The target is small ribosomal subunit protein bS6 from a Gammaproteobacteria bacterium.

Target sequence: MDNVMKFYELLLMFDVNQDESTTTSTVDKYKSIIENKKGSVDRQEDWGTIKLAYMINKNNKARYILLNFQGNNEILDELTNLIKFNDSIIRHIFINQEQKITEPSIMMSNKERA

Starting antibody Fv, numbered sequentially along each chain: VH: QVQLVQSGAEVKKPGSSVKVSCKASGGTFSNSAVSWVRQAPGQGLEWMGWIIPIADFDNYAQKFQGRVIITADESSNTAYMELNSLKSEDTAVYYCAKTPSASGSFFGDLLSGELDIWGQGTMVTVSS VL: DIVLTQTPLSLPVSLGDQASISCRSSQSLQDKNIPTFLHWYLQKPGQSPKLLIYKISNRASGVPDRFSGSGSGTDFTLKISRVEAEDLGVYFCSQSSILLPITFGAGTKLELK

Predicted structure:
């Protein structure tokens, strides 16, 4: 049983035709899964809707959500499965990190955030 | 120190395909992005697309959408570029190049996208 | 797409001259939803391009301090305070962000008079 917590960065690209509250509730669900399984969410950023230079599955834009979290293989497996069956997520990227990340990305430093 | 080593020169007929490889030597692609950039004889640089190898996440320039396939095999530290339906104007040197490796936040460290390590280039000649 | 226009396309110099290369973008690099940055590459004859300047003004490792970059918005400049023989070649400006298409200028050939 692999219980070792590792650091991850997750980029989610959402179909922009869905309601903003649906996107928010999906992200909240993923955060709850992480926290209920003894992980933690270290950073969350909403980059908003970004126009793509090319089509992805008939989409020319997407809403980008960035999460940094701590999780084990159980957490990753569950999130991966939920993401795969969520038709409103166009693409996703998990990146293993060497350390906890809490500082805002350059996307947030170029935008004033309240 | 990482070096990018590309496959050898190729001579192709119009209508065929080419697949060029780019292997990281002395290290890995790890937390970096790999671009493919080509240069026709006597011409400038033209970006074709890139991939994040550990995520198998790719982006293509609009000009090449539908003709180029960029892939990576993380276990072998090798990226690939396949260009289909070759024409004489596809005669060029094809380069792979990578961003620096992120040690912290991937999107925080790599967003600027500069290409600090380049492969030696692969000449692809398309002639009838 | 953002178009980068370099001037001049050819720059004849004598060794020891100061050289200046301009890169102008078709729209402000700061006006994009995703920040993008301007970089400079040097390609010597028969070689792969090498990163020279990144994020407008930062010299890459091993790049002499006679190279400097500056600019903002749409107007960017690469300067060489004293041209040496090893500086001859083609200079490309580029704009990039990992989430957006990369574009290059057409290049400026730095060559001896």
């Amino acid at each position: 049983m692999d219980n070792v917590m590792k650091f991850y960065e997750l980029l989610l690209m959402f179909d922009v035709n869905q309601d903003e509250s649906t996107t928010t509730s999906t992200v909240d669900k993923y955060k709850s899964i992480i926290e209920n399984k003894k992980g933690s969410v270290d950073r969350q950023e909403d980059w908003g809707t970004i126009k793509l230079a090319y089509m992805i599955n008939k989409n020319n834009k997407a809403r980008y959500i960035l999460l940094n979290f701590q999780g084990n293989n159980e957490i990753l497996d569950e999130l991966t499965n939920l993401i795969k069956f969520n038709d409103s997520i166009i693409r996703h990227i998990f990146i293993n990190q060497e350390q906890k990340i809490t500082e805002p990305s350059i996307m947030m430093s170029n935008k004033e955030r309240a | 120190q990482v070096q990018l080593v590309q496959s050898g020169a190729e001579v192709k007929k119009p209508g065929s395909s080419v697949k060029v490889s780019c292997k990281a030597s002395g290290g890995t692609f790890s937390n970096s992005a790999v671009s493919w950039v080509r240069q026709a004889p006597g011409q400038g640089l033209e970006w074709m697309g890139w991939i994040i190898p550990i995520a198998d996440f790719d982006n293509y320039a609009q000009k090449f959408q539908g003709r180029v396939i960029i892939t990576a095999d993380e276990s072998s530290n090798t990226a690939y570029m396949e260009l289909n339906s070759l024409k004489s104007e596809d005669t060029a040197v094809y380069y792979c190049a990578k961003t620096p490796s992120a040690s912290g936040s991937f999107f925080g460290d790599l967003l600027s996208g500069e290409l600090d390590i380049w492969g030696q280039g692969t000449m692809v000649t398309v002639s009838s | 797409d953002i178009v980068l226009t370099q001037t001049p396309l050819s720059l004849p110099v004598s060794l020891g001259d100061q050289a200046s290369i301009s890169c102008r973008s078709s729209q402000s690099l700061q006006d994009k939803n995703i920040p993008t940055f301007l970089h400079w590459y040097l390609q010597k004859p028969g070689q792969s391009p090498k990163l020279l300047i990144y994020k407008i003004s930062n010299r890459a490792s091993g790049v002499p301090d006679r190279f400097s970059g500056s600019g903002s918005g749409t107007d960017f400049t690469l300067k060489i305070s004293r041209v040496e023989a090893e500086d001859l070649g083609v200079y490309f400006c580029s704009q990039s962000s990992i989430l957006l298409p990369i574009t290059f200028g057409a290049g400026t050939k730095l060559e001896l008079k």

The structures and effects on binding described here are a prediction model's best guesses, presumably sensible but never measured.

What happens with heavy-chain S105V and L111H? In CDR-H3, S105 hydrogen-bonds to target E9 and R43 and touches target I101, while L111 rests against target I106 and M107.

The pair is computed to be strongly unfavorable relative to the starting design, and the antibody cannot be placed reliably on the target. Valine has no hydroxyl to offer the two charged partners, and histidine puts a polar ring against a hydrophobic patch. Either could be responsible.

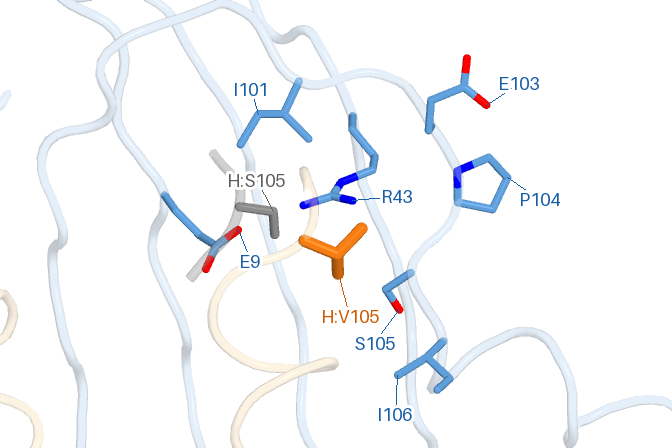
Heavy-chain S105V near target E9, R43 and I101, with the old side chain gray, the new one orange and target residues blue. Each close-up shows one of several predicted models, with close polar atoms joined by dashes; the description keeps to bonds found in a majority of the models.

How do heavy-chain S103R and F107Y fare? S103 only grazes target Q99. F107 lies against target E9, L11, W47 and I93 and makes a backbone hydrogen bond to E9.

This mutant is computed to be highly unfavorable, with no trustworthy binding arrangement. Tyrosine's hydroxyl may be hard to bury in a largely hydrophobic site, though the bulky, charged arginine could also be at fault.

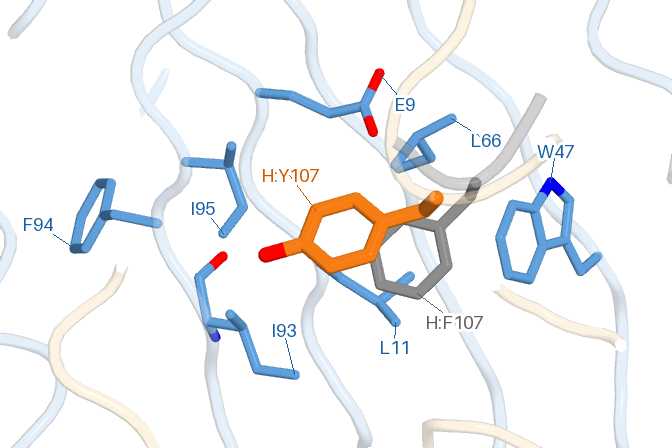
Heavy-chain F107Y among target E9, L11, W47 and I93.

What if heavy-chain F107Y comes with F57S and L111F in the same chain? F57, in CDR-H2, contacts target M13, R91 and I93. F107 occupies the site around target L11, and L111 meets target I106 and M107.

The combination is computed to be very unfavorable and leaves the antibody's position uncertain. Three hydrophobic contacts change together, as one loses its ring, one gains a hydroxyl and one grows. Their costs cannot be separated.

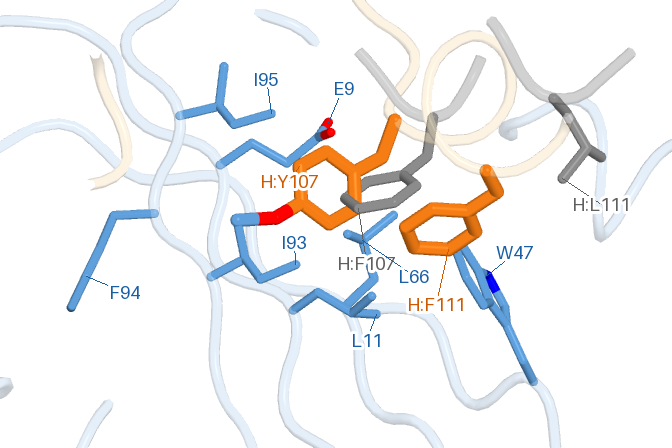
Heavy-chain F107Y and L111F, with target L11, W47, L66 and I93.

Can heavy-chain F106P be accommodated? This CDR-H3 phenylalanine leans on target I95, and its backbone hydrogen-bonds to target E9.

Proline is computed to be unfavorable, and no dependable complex emerges. It lacks a backbone NH and restricts the loop's shape, so it probably disrupts the bond to E9 as well as removing the aromatic contact.

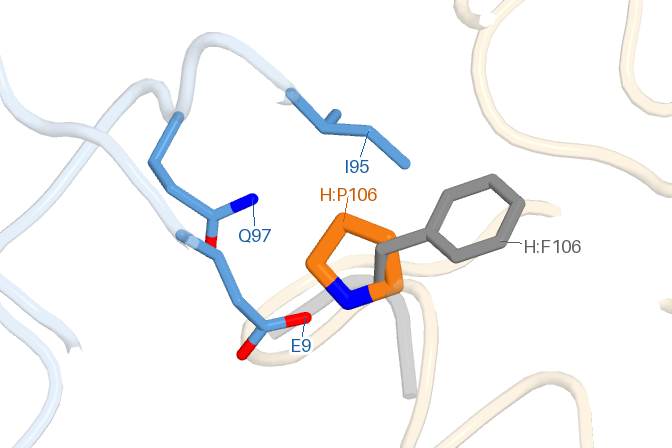
Heavy-chain F106P beside target E9, I95 and Q97.

What comes of combining heavy-chain N59T with light-chain P35V and L100Q? N59 touches target Y54, P35 in CDR-L1 contacts target M107 and N110, and L100 in CDR-L3 just brushes target K51.

Together they are computed to be favorable, and this mutant replaces the starting design as the best design so far. T59 stays against target Y54, V35 meets target I50 and M107, and Q100 reaches target A53.

The antibody also shifts. Light-chain N33 gains a backbone-to-backbone hydrogen bond with target K51, light-chain I34 moves from target I50 to K51, and light-chain P101 picks up target Y54. Meanwhile, heavy-chain D58 loses its backbone bond to target Y54 and its salt bridge with target R91. A closer light-chain fit along the target's I50 to Y54 stretch may outweigh those losses, but no single mutation can be credited.

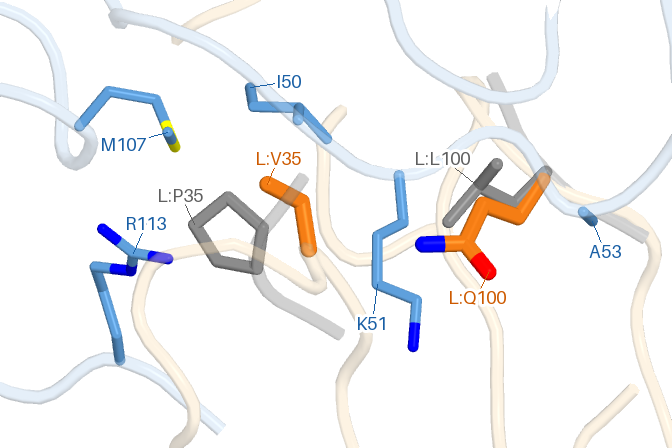
Light-chain P35V and L100Q near target I50, K51, A53 and M107, with the old binder laid onto the new pose.

What does heavy-chain G108E do? This CDR-H3 glycine makes only faint contact with target S105 and I106.

The mutation is computed to be favorable and joins the best design so far. Glutamate forms a salt bridge with target R43 and settles against target S105. The gain likely comes from placing a negative charge within reach of the arginine, where glycine has no side chain to offer.

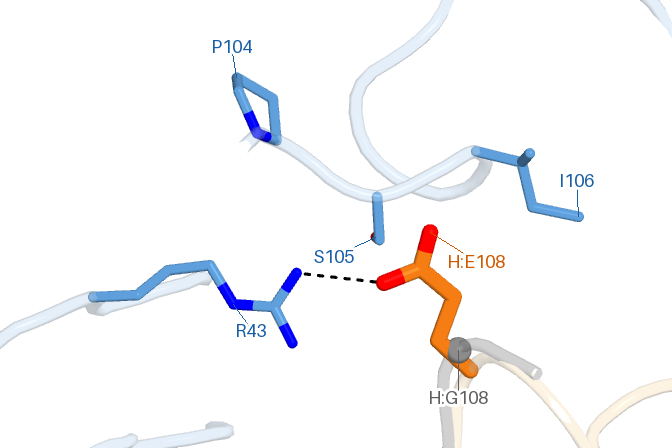
Heavy-chain G108E with target R43, S105 and I106.

How about heavy-chain D58L and F106R with light-chain I56Y? D58 now scarcely reaches target R91, F106 holds target E9 through its backbone and touches I95, and I56 in CDR-L2 contacts target A114.

This set is computed to be unfavorable. In a shifted pose, L58 makes a backbone hydrogen bond to target R91, while Y56 finds no lasting partner. R106 touches target I101 but sits close to the similarly charged target R43. Heavy-chain S105 loses its bonds to target E9 and R43, and heavy-chain S103 loses its backbone bond to target Q99. Charge repulsion and the broken bonds plausibly cost more than new heavy-chain contacts with target Y54 and I95 return.

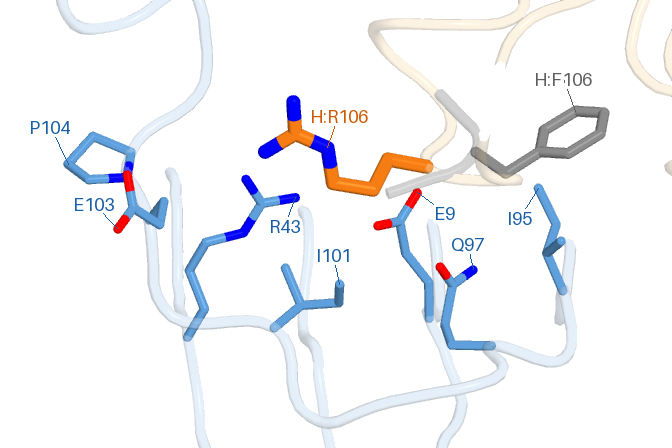
Heavy-chain F106R near target E9, R43, I95 and I101.

What is the effect of a larger ring, heavy-chain F107W? In the best design so far, F107 nestles against target E9, L11, L66, I93 and I95, with its backbone bonded to E9.

Tryptophan is computed to be unfavorable, although it keeps all those contacts. Elsewhere, heavy-chain T59 gains contact with target A53 and heavy-chain E108 bonds to the backbone of target I106, while light-chain K32 loses a backbone bond to target R113. The contacts do not clearly explain the result. The site may simply fit phenylalanine more comfortably.

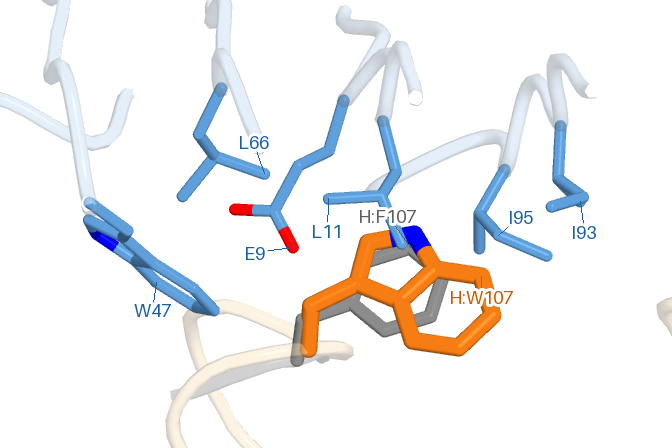
Heavy-chain F107W among target E9, L11, L66, I93 and I95.

What follows from light-chain L38P? L38, in CDR-L1, shares a backbone-to-backbone hydrogen bond with target A114.

The change is computed to be roughly neutral and is not kept. Proline has no persistent contact with the target, and light-chain Q30 also lets go of A114. Since A114 is the target's last residue and may be mobile, contacts with it are perhaps worth little.

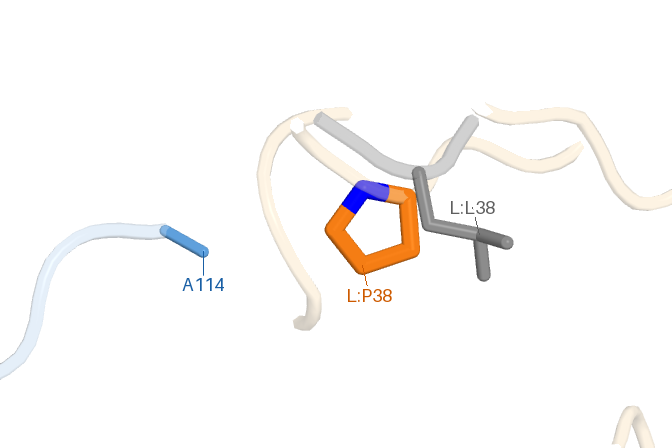
Light-chain L38P and target A114.

What does a negative charge do in light-chain N33D? N33, also in CDR-L1, pairs its backbone with that of target K51.

Aspartate is computed to make little difference, so the best design so far retains asparagine. D33 preserves the hydrogen bond and adds some packing against K51. A bond between backbones probably depends little on which of these similarly sized side chains is present, and the nearby lysine brings no evident reward for the charge.

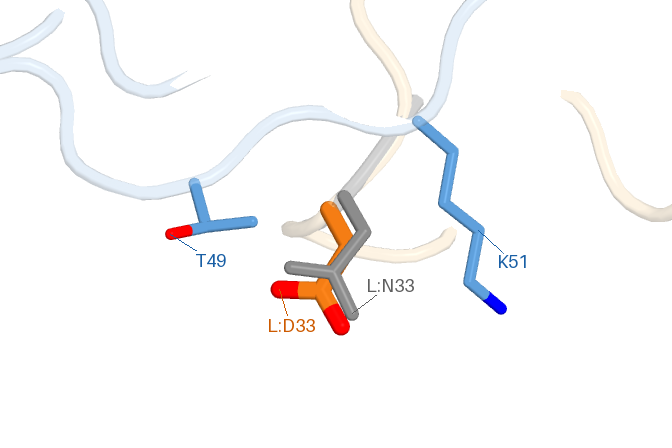
Light-chain N33D beside target T49 and K51.

How does heavy-chain F57M do alongside light-chain Q30W? F57 now lies against target R91 and I93, and Q30 in CDR-L1 touches target A114.

The pair is computed to be favorable, and both mutations enter the best design so far. M57 retains the I93 contact, while W30 spreads across target M107, N110 and R113. Heavy-chain F106 adds a backbone bond to target Q97, and light-chain N33 bonds to the backbone of target T49. Light-chain F37 and I56 release target A114, and F37 also leaves R113. The broad indole may give a better grip than those contacts at the chain's tip, though methionine could contribute too.

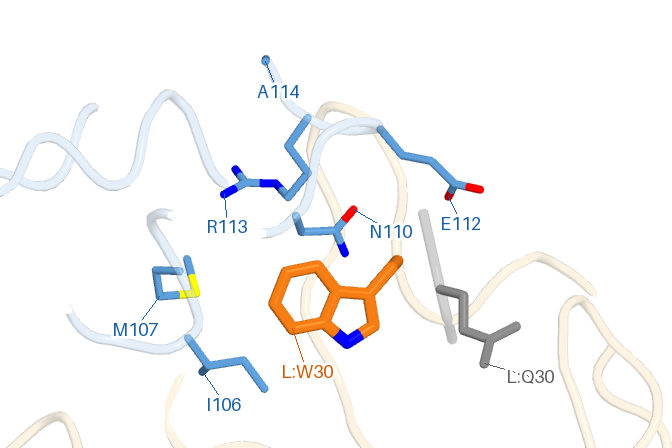
Light-chain Q30W with target M107, N110, R113 and A114.

What about heavy-chain F106T with L111F? F106 now makes backbone bonds to target E9 and Q97 and rests on I95, while heavy-chain L111 touches target M107.

This mutant is computed to be strongly unfavorable, and its placement is too uncertain to read contacts from. Threonine removes the ring and branches close to the backbone, which may disturb the loop, while phenylalanine may crowd the leucine's site. Neither is tested alone.

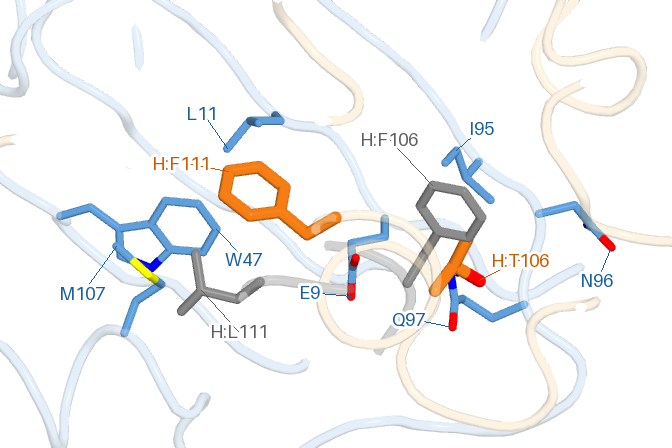
Heavy-chain F106T and L111F, with target E9, I95, Q97 and M107.

What happens with light-chain S97N? This CDR-L3 serine has no consistent contact with the target.

Asparagine is computed to be unfavorable, despite making no regular target contact either. Light-chain N33 loses its bonds to target T49 and K51, and light-chain I34 slips off K51. Light-chain F37, L99 and Q100 gain contacts with target I106, W47 and I50, respectively. The effect seems indirect: the small serine may help the light-chain loops sit where N33 can make its bonds.

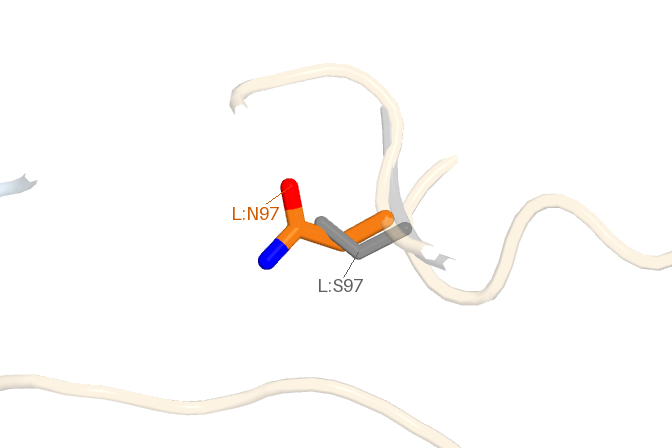
Light-chain S97N, with no target residue close enough to be drawn.

How do heavy-chain E108G and light-chain W30N play out? E108 forms the salt bridge with target R43 and touches target S105, while W30 covers target M107, N110 and R113.

The double mutant is computed to be highly unfavorable. G108 merely skims target S105 and I106, and N30 turns to target A114, touching it and bonding to its backbone. Heavy-chain S105 loses contact with target I101, and new packing on target I106 and W47 does not compensate. Given the benefit of G108E alone, losing the salt bridge probably explains part of the decline, and losing the indole may add to it.

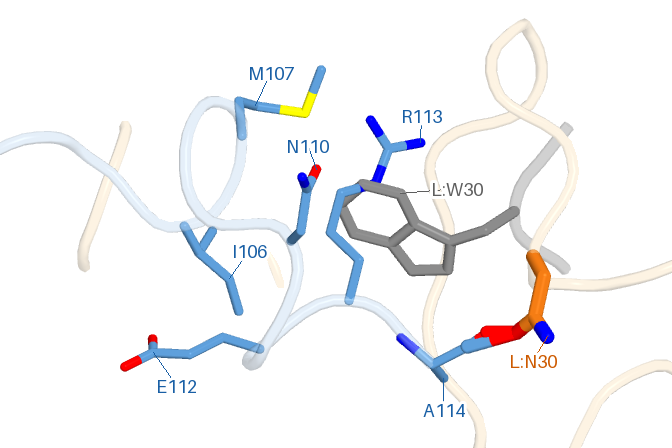
Light-chain W30N near target M107, N110, R113 and A114.

Which design comes out best overall? It carries heavy-chain F57M, N59T and G108E with light-chain Q30W, P35V and L100Q. It is computed to be far more favorable than the starting design, and its interface is predicted with confidence.

Its sequence: VH: QVQLVQSGAEVKKPGSSVKVSCKASGGTFSNSAVSWVRQAPGQGLEWMGWIIPIADMDTYAQKFQGRVIITADESSNTAYMELNSLKSEDTAVYYCAKTPSASGSFFEDLLSGELDIWGQGTMVTVSS VL: DIVLTQTPLSLPVSLGDQASISCRSSQSLWDKNIVTFLHWYLQKPGQSPKLLIYKISNRASGVPDRFSGSGSGTDFTLKISRVEAEDLGVYFCSQSSILQPITFGAGTKLELK

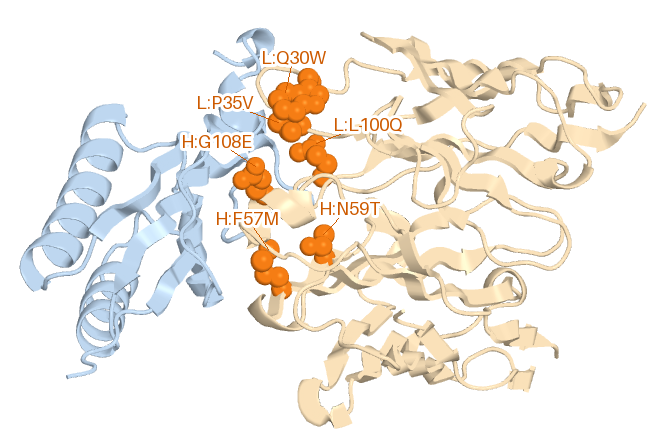
The whole final complex, with the target pale blue, the binder pale orange and side chains that differ from the start as orange spheres.

What, then, does this target want from a binder?

The predictions favor a heavy-chain CDR-H3 that combines polar anchors with hydrophobic packing. S105 offers a hydroxyl to target E9 and R43, and E108 supplies an acid for R43. F106 and F107 bond to target E9 through their backbones and cover the strand surface formed by target L11, L66, I93 and I95. Heavy-chain M57 and L111 add nonaromatic hydrophobic contacts with target I93 and M107, and heavy-chain T59 meets target Y54, although none of these three is tested alone.

In the light chain, the favored design sets a broad aromatic, W30, and a compact hydrophobic residue, V35, against target M107 and R113. Light-chain N33 and Q100 hydrogen-bond to the target backbone around K51, and aspartate serves about equally well at position 33.

The predictions argue against proline at heavy-chain 106, tryptophan at heavy-chain 107 and asparagine at light-chain 97. Mutants with several changes also suggest avoiding a positive charge near target R43, tyrosine at heavy-chain 107, and replacement of heavy-chain S105 or L111. Contacts with the target's terminal A114 appear to add little to predicted binding.